# Designing a minibinder against ADP-ribosylation/crystallin J1

The target is a Bacteroidota protein annotated as ADP-ribosylation/crystallin J1, possibly just one domain of it.

Target sequence: MKTVQLYRPVGIREYELILESDSTCFPPRLSWQPIFYPVLNQPYAEQIACEWNTLDEFSGYCGIVTQFALSESHYNTYVVQEVGGSIHNELWVPAEELTLFNEHIVGKIEVVKVFLGEKFIMPDSELLTPTLLKFR

The starting binder is a 72-residue helical miniprotein: NYKRLLAFAQLEFSWLIEYYGGDENIPEEVRELIEEIEEVVEEMEDADEEEFHDLFMRFRKLYYRLSHYEGY

The target's site combines loops bearing W32, P34, Y37, V83 and W92 with helical stretches bearing E14, Y44, W52 and F58. Every structure and binding outcome here is a computational estimate, and none has been measured. Each round swaps binder residues in the working design, the best so far, and is judged against it.

## Round 1: R4K and W15H

Q: In the binder's first helix, R4 hydrogen-bonds to target Q81 and W15 rests on target P34. What happens when both shrink?

A: Predicted binding is stronger, and both swaps are kept. K4 preserves the hydrogen bond, while H15 touches target W32 as well as P34. The smaller ring may fit this loop better, though either swap could be responsible.

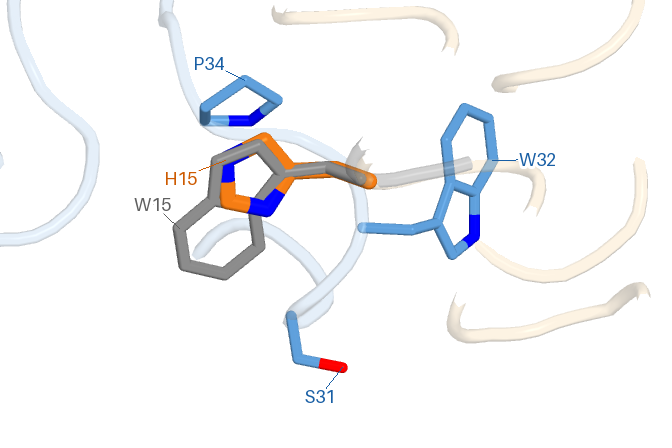
W15H beside target S31, W32 and P34, with the old side chain gray, the new one orange and target residues blue. The close-ups each come from a single predicted structure, whose polar contacts are dashed; the discussion ignores those that don't recur across predictions.

## Round 2: Y19H

Q: Binder Y19, further along that helix, leans on target W32. How does histidine fare there?

A: The design is predicted to bind better, so H19 stays. It still meets W32, and the backbone of binder S67 gains hydrogen bonds to target W32 and Q33, although binder H15 and Y20 leave W32. A compact ring may let the loop settle differently.

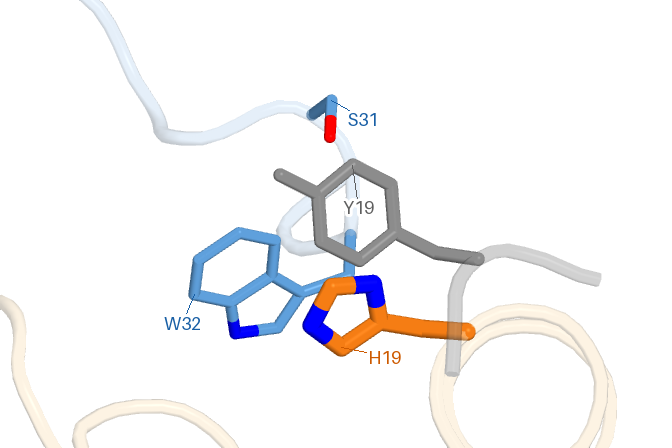
Y19H with target S31 and W32.

## Round 3: L16I and H53Y

Q: Binder L16 contacts target W32, and H53, in the third helix, lies against target G84. What do a β-branched residue and a larger ring do?

A: By the model, this variant is less likely to bind, and it is dropped. I16 keeps W32 and Y53 moves to target V83, but binder S67 loses its hydrogen bonds. Either changed shape could be shifting the fit.

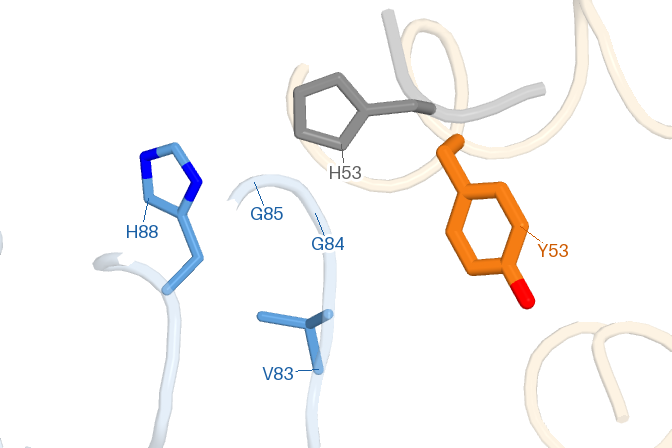
H53Y near target V83, G84, G85 and H88.

## Round 4: K61R

Q: Binder K61 lies along target W52. Does it matter which positive side chain sits there?

A: Predicted binding is much weaker, so lysine stays. R61 still touches W52, but binder S67 loses its bond to target W32, and binder E70 leaves target F58. Perhaps the broad guanidinium group fits less well than slender lysine.

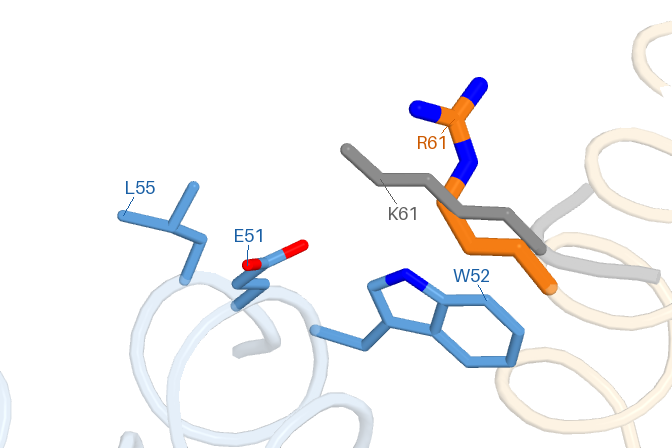
K61R beside target E51, W52 and L55.

## Round 5: E12D, R60V and Y69I

Q: Binder E12 hydrogen-bonds to target Y37. Binder R60 touches target Y37 and W52 and forms a salt bridge with E90, while binder Y69 meets target F58. What if all three get smaller?

A: The variant is predicted to bind far worse and is discarded. The model cannot place it reliably, so its contacts are unknown. Shorter reach and lost charge are plausible causes.

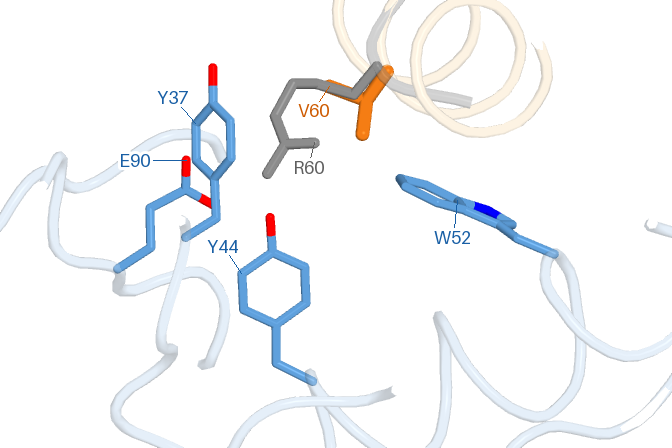
R60V laid onto the earlier design's pose, with target Y37, Y44, W52 and E90.

## Round 6: H53Y, Y69A and Y72Q

Q: Binder H53 touches target G84, and Y69 touches target F58. The binder's terminal Y72 nestles among target R13, E14, L17, P27 and L30, hydrogen-bonding to the P28 backbone. What follows from adding one tyrosine and removing two?

A: Predicted binding weakens sharply, and the working design stands. Y53 meets V83 and A69 still reaches F58. Q72 makes backbone hydrogen bonds but, of the old packing, keeps only L30. Losing the ring from this pocket probably contributes.

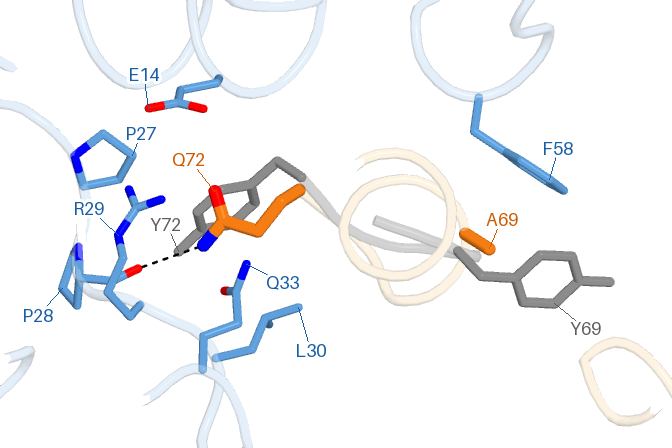
Y72Q and Y69A near target E14, P27, P28, L30 and F58.

## Round 7: L16M, K61Y and Y72F

Q: Binder L16 touches target W32, K61 touches target W52, and Y72 fills its pocket. How do methionine and two different aromatics compare?

A: This variant is far less likely to bind, by the model, and is set aside. M16 and Y61 keep their partners. F72 stays in the pocket but lacks the hydrogen bond to target P28. That loss, or bulk at 61, may be costly.

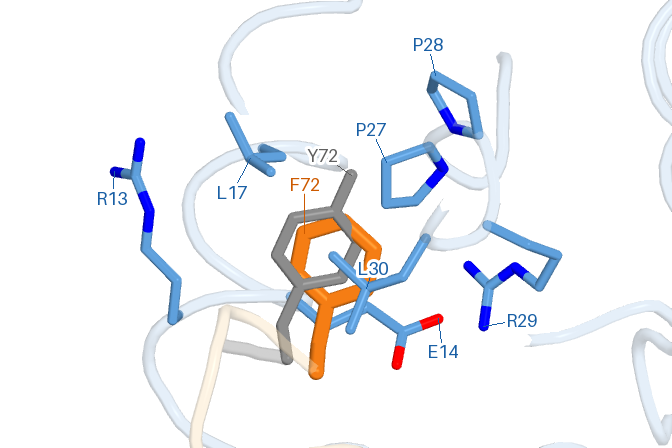
Y72F among target R13, E14, L17, P27, P28 and R29.

## Round 8: M57W

Q: Binder M57, in the third helix, contacts target Y44, W52 and H88. What does tryptophan do among these rings?

A: Predicted binding is weaker, so methionine remains. W57 keeps those partners and adds target Q47, but binder H53, S67 and E70 each lose a contact. The rigid ring may displace the helix in this setting.

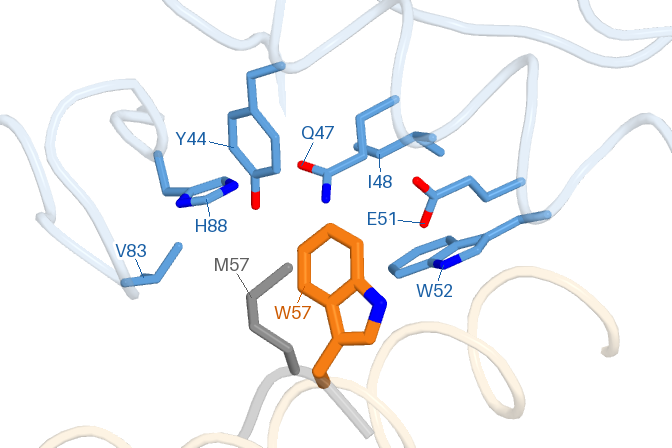
M57W with target Y44, Q47, W52 and H88.

## Round 9: I17E, H53Y and Y72Q

Q: Binder I17 has no lasting target contact, H53 touches target G84, and Y72 occupies its pocket. What do these swaps yield together?

A: The design is predicted to bind worse and is not kept. E17 also stays clear of the target, and Y53 adds target V83. Q72 gains a hydrogen bond to target R29 but loses most of the ring's packing, probably a poor trade.

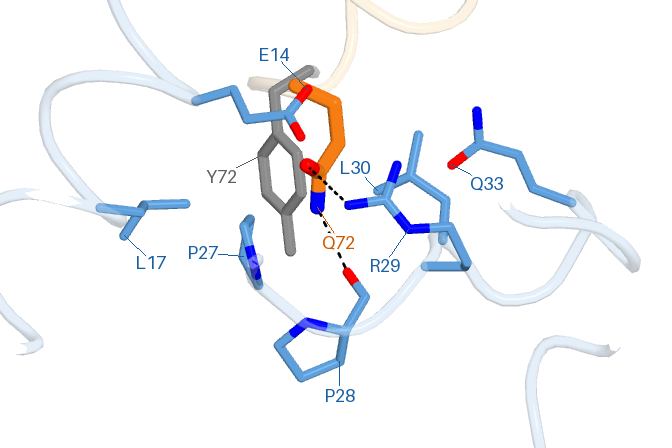
Y72Q near target E14, L17, P27, P28, R29 and L30.

## Round 10: R60Q and Y72Q

Q: Binder R60 pairs with target E90 and touches Y37 and W52, while binder Y72 sits in its pocket. What if both become glutamine?

A: Predicted binding is much weaker, and neither swap is kept. Q60 trades the salt bridge for hydrogen bonds to target Y44 and E90. Q72 again gives up most of the pocket, a possible cause that this pairing cannot isolate.

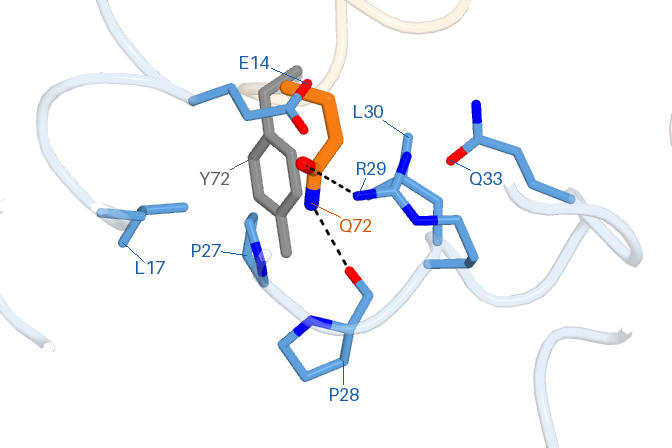
Y72Q with target L17, P27, P28 and L30.

## Round 11: F8P, M57L and Y69V

Q: Binder F8 contacts target I35, Y37 and W92, M57 contacts target Y44, W52 and H88, and Y69 meets target F58. How do these nonpolar replacements fare?

A: By the model, binding becomes far less likely, so all are dropped. P8 retains only W92, L57 only H88, and V69 still touches F58. Proline may distort the first helix, and leucine may lack the reach needed at 57.

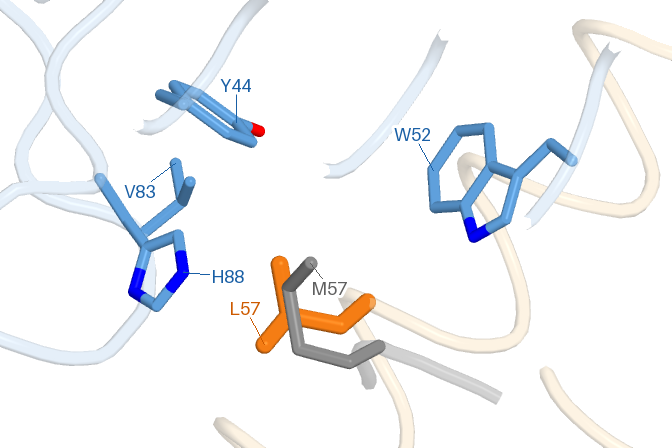
M57L near target Y44, W52, V83 and H88.

## Round 12: K61R, Y64N and E70D

Q: Binder K61 and Y64 both touch target W52, and Y64 also packs against and hydrogen-bonds to target N53. Binder E70, in the tail, meets target F58. What comes of changing all three?

A: The variant is predicted to bind far worse and is discarded. No dependable pose emerges. K61R was already costly alone, so the effect of removing the Y64 ring remains uncertain.

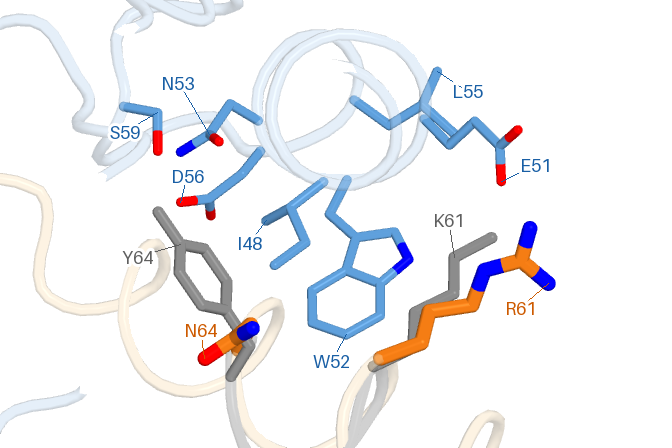
Y64N and K61R laid onto the earlier design's pose, near target I48, W52 and N53.

## Round 13: H53Y and E70D

Q: Binder H53 touches target G84, and binder E70 touches target F58. What about a larger ring with a shorter acid?

A: Predicted binding falls steeply, leaving the working design unchanged. Y53 adds target V83, D70 shifts to target W32, and binder Y72 loses target L30. The shorter acid may reposition the tail, though H53Y has also accompanied other losses.

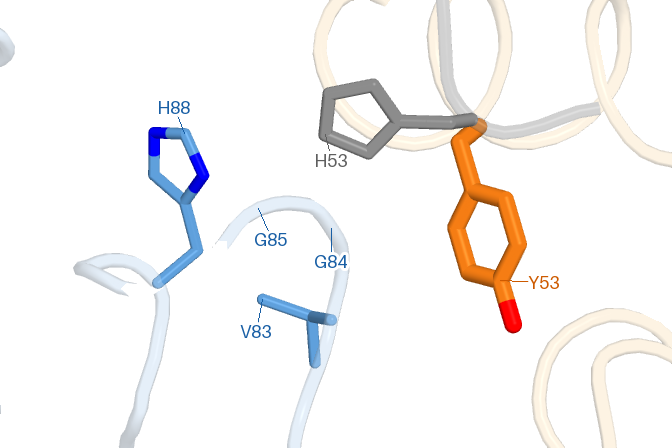
H53Y beside target V83, G84 and G85.

## Round 14: K61E, R65I and Y69R

Q: Binder K61 meets target W52, R65 has no stable partner, and Y69 meets target F58. What does rearranging the charges do?

A: This variant is less likely to bind, by the model, and is dropped. E61 and R69 keep their partners, while I65 only grazes target D56. Nearby target acids might repel E61, but the contacts give no clear explanation.

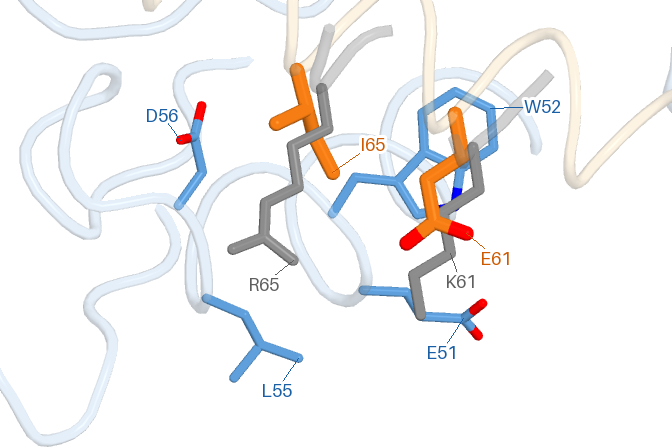
K61E and R65I near target E51, W52 and D56.

## Round 15: F8V, M57W and R60Q

Q: Binder F8 touches target I35, Y37 and W92. Binder M57 and R60 share target W52, with R60 also bridging to E90. What happens when 57 grows while the others shrink?

A: Predicted binding is stronger, and all three swaps carry forward. V8 keeps W92, W57 spans target Y44, Q47 and W52, and Q60 touches W52 and hydrogen-bonds to Y44. Since M57W lost alone, the smaller side chains may make room for it. Binder S67's hydrogen bonds vanish here too, so they appear dispensable.

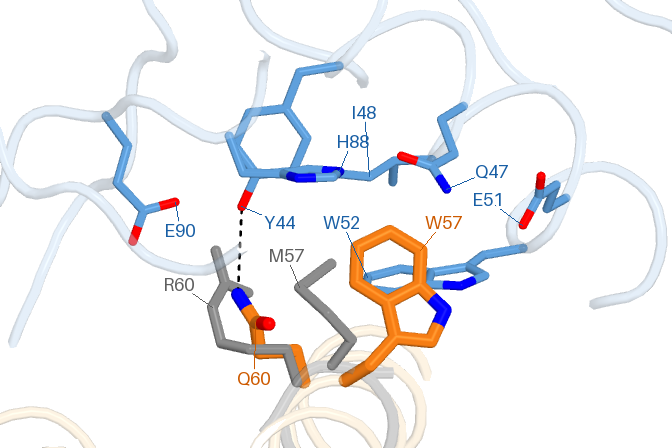
M57W and R60Q with target Y44, Q47, W52 and E90.

## Round 16: L11Y, Y20F and H68N

Q: Binder L11 makes no consistent contact, Y20 rests on target W32, and H68 touches target F58 and S59. What do these swaps bring?

A: The design is predicted to bind better, and all are kept. Y11 reaches target P34 and I35, F20 retains W32, and N68 keeps F58 while hydrogen-bonding to S59. The new packing and hydrogen bond may both help, but neither is tested alone.

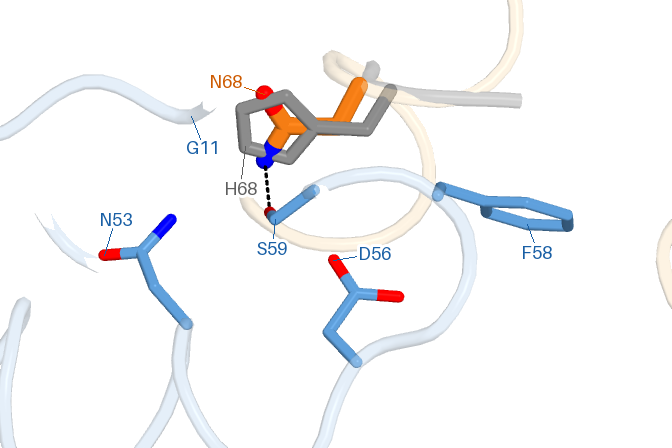
H68N near target D56, F58 and S59.

## The resulting design

Round 16 gives the best design overall, with a confidently modelled interface and far stronger predicted binding than the start. It carries R4K, F8V, L11Y, W15H, Y19H, Y20F, M57W, R60Q and H68N.

Final sequence: NYKKLLAVAQYEFSHLIEHFGGDENIPEEVRELIEEIEEVVEEMEDADEEEFHDLFWRFQKLYYRLSNYEGY

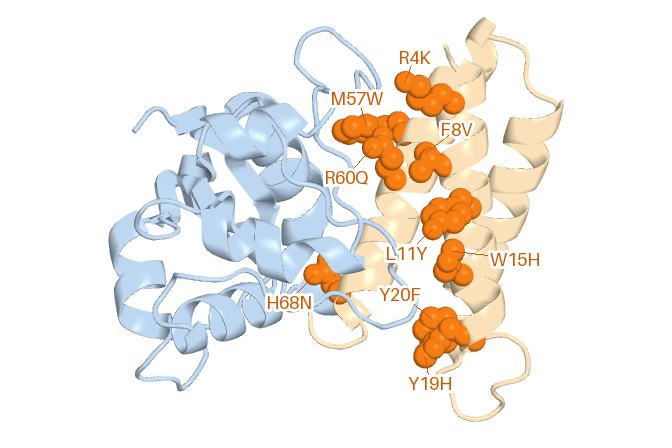
The whole final complex, with the target pale blue, the binder pale orange and side chains changed from the start as orange spheres.

## What this target wants

Along the binder's first helix, the predictions favor compact histidines at 15 and 19, with L16 and F20, around target W32. Aromatic Y11 covers target P34 and I35, E12 hydrogen-bonds to target Y37, and K4, L5 and V8 meet target W92.

Around target W52, they favor slender K61, aromatic Y64, and bulky W57 when accompanied by the smaller V8 and Q60. Near the binder's end, they favor a small polar N68 by target S59, aromatic Y69 on target F58, and Y72 supplying both a ring and a hydrogen bond at the target's P27–P28 pocket.

They disfavor arginine at 61 and tryptophan at 57 on its own. Proline at 8, tyrosine at 53, aspartate at 70 and replacements of Y69 or Y72 also look best avoided, though each was tried only alongside other swaps.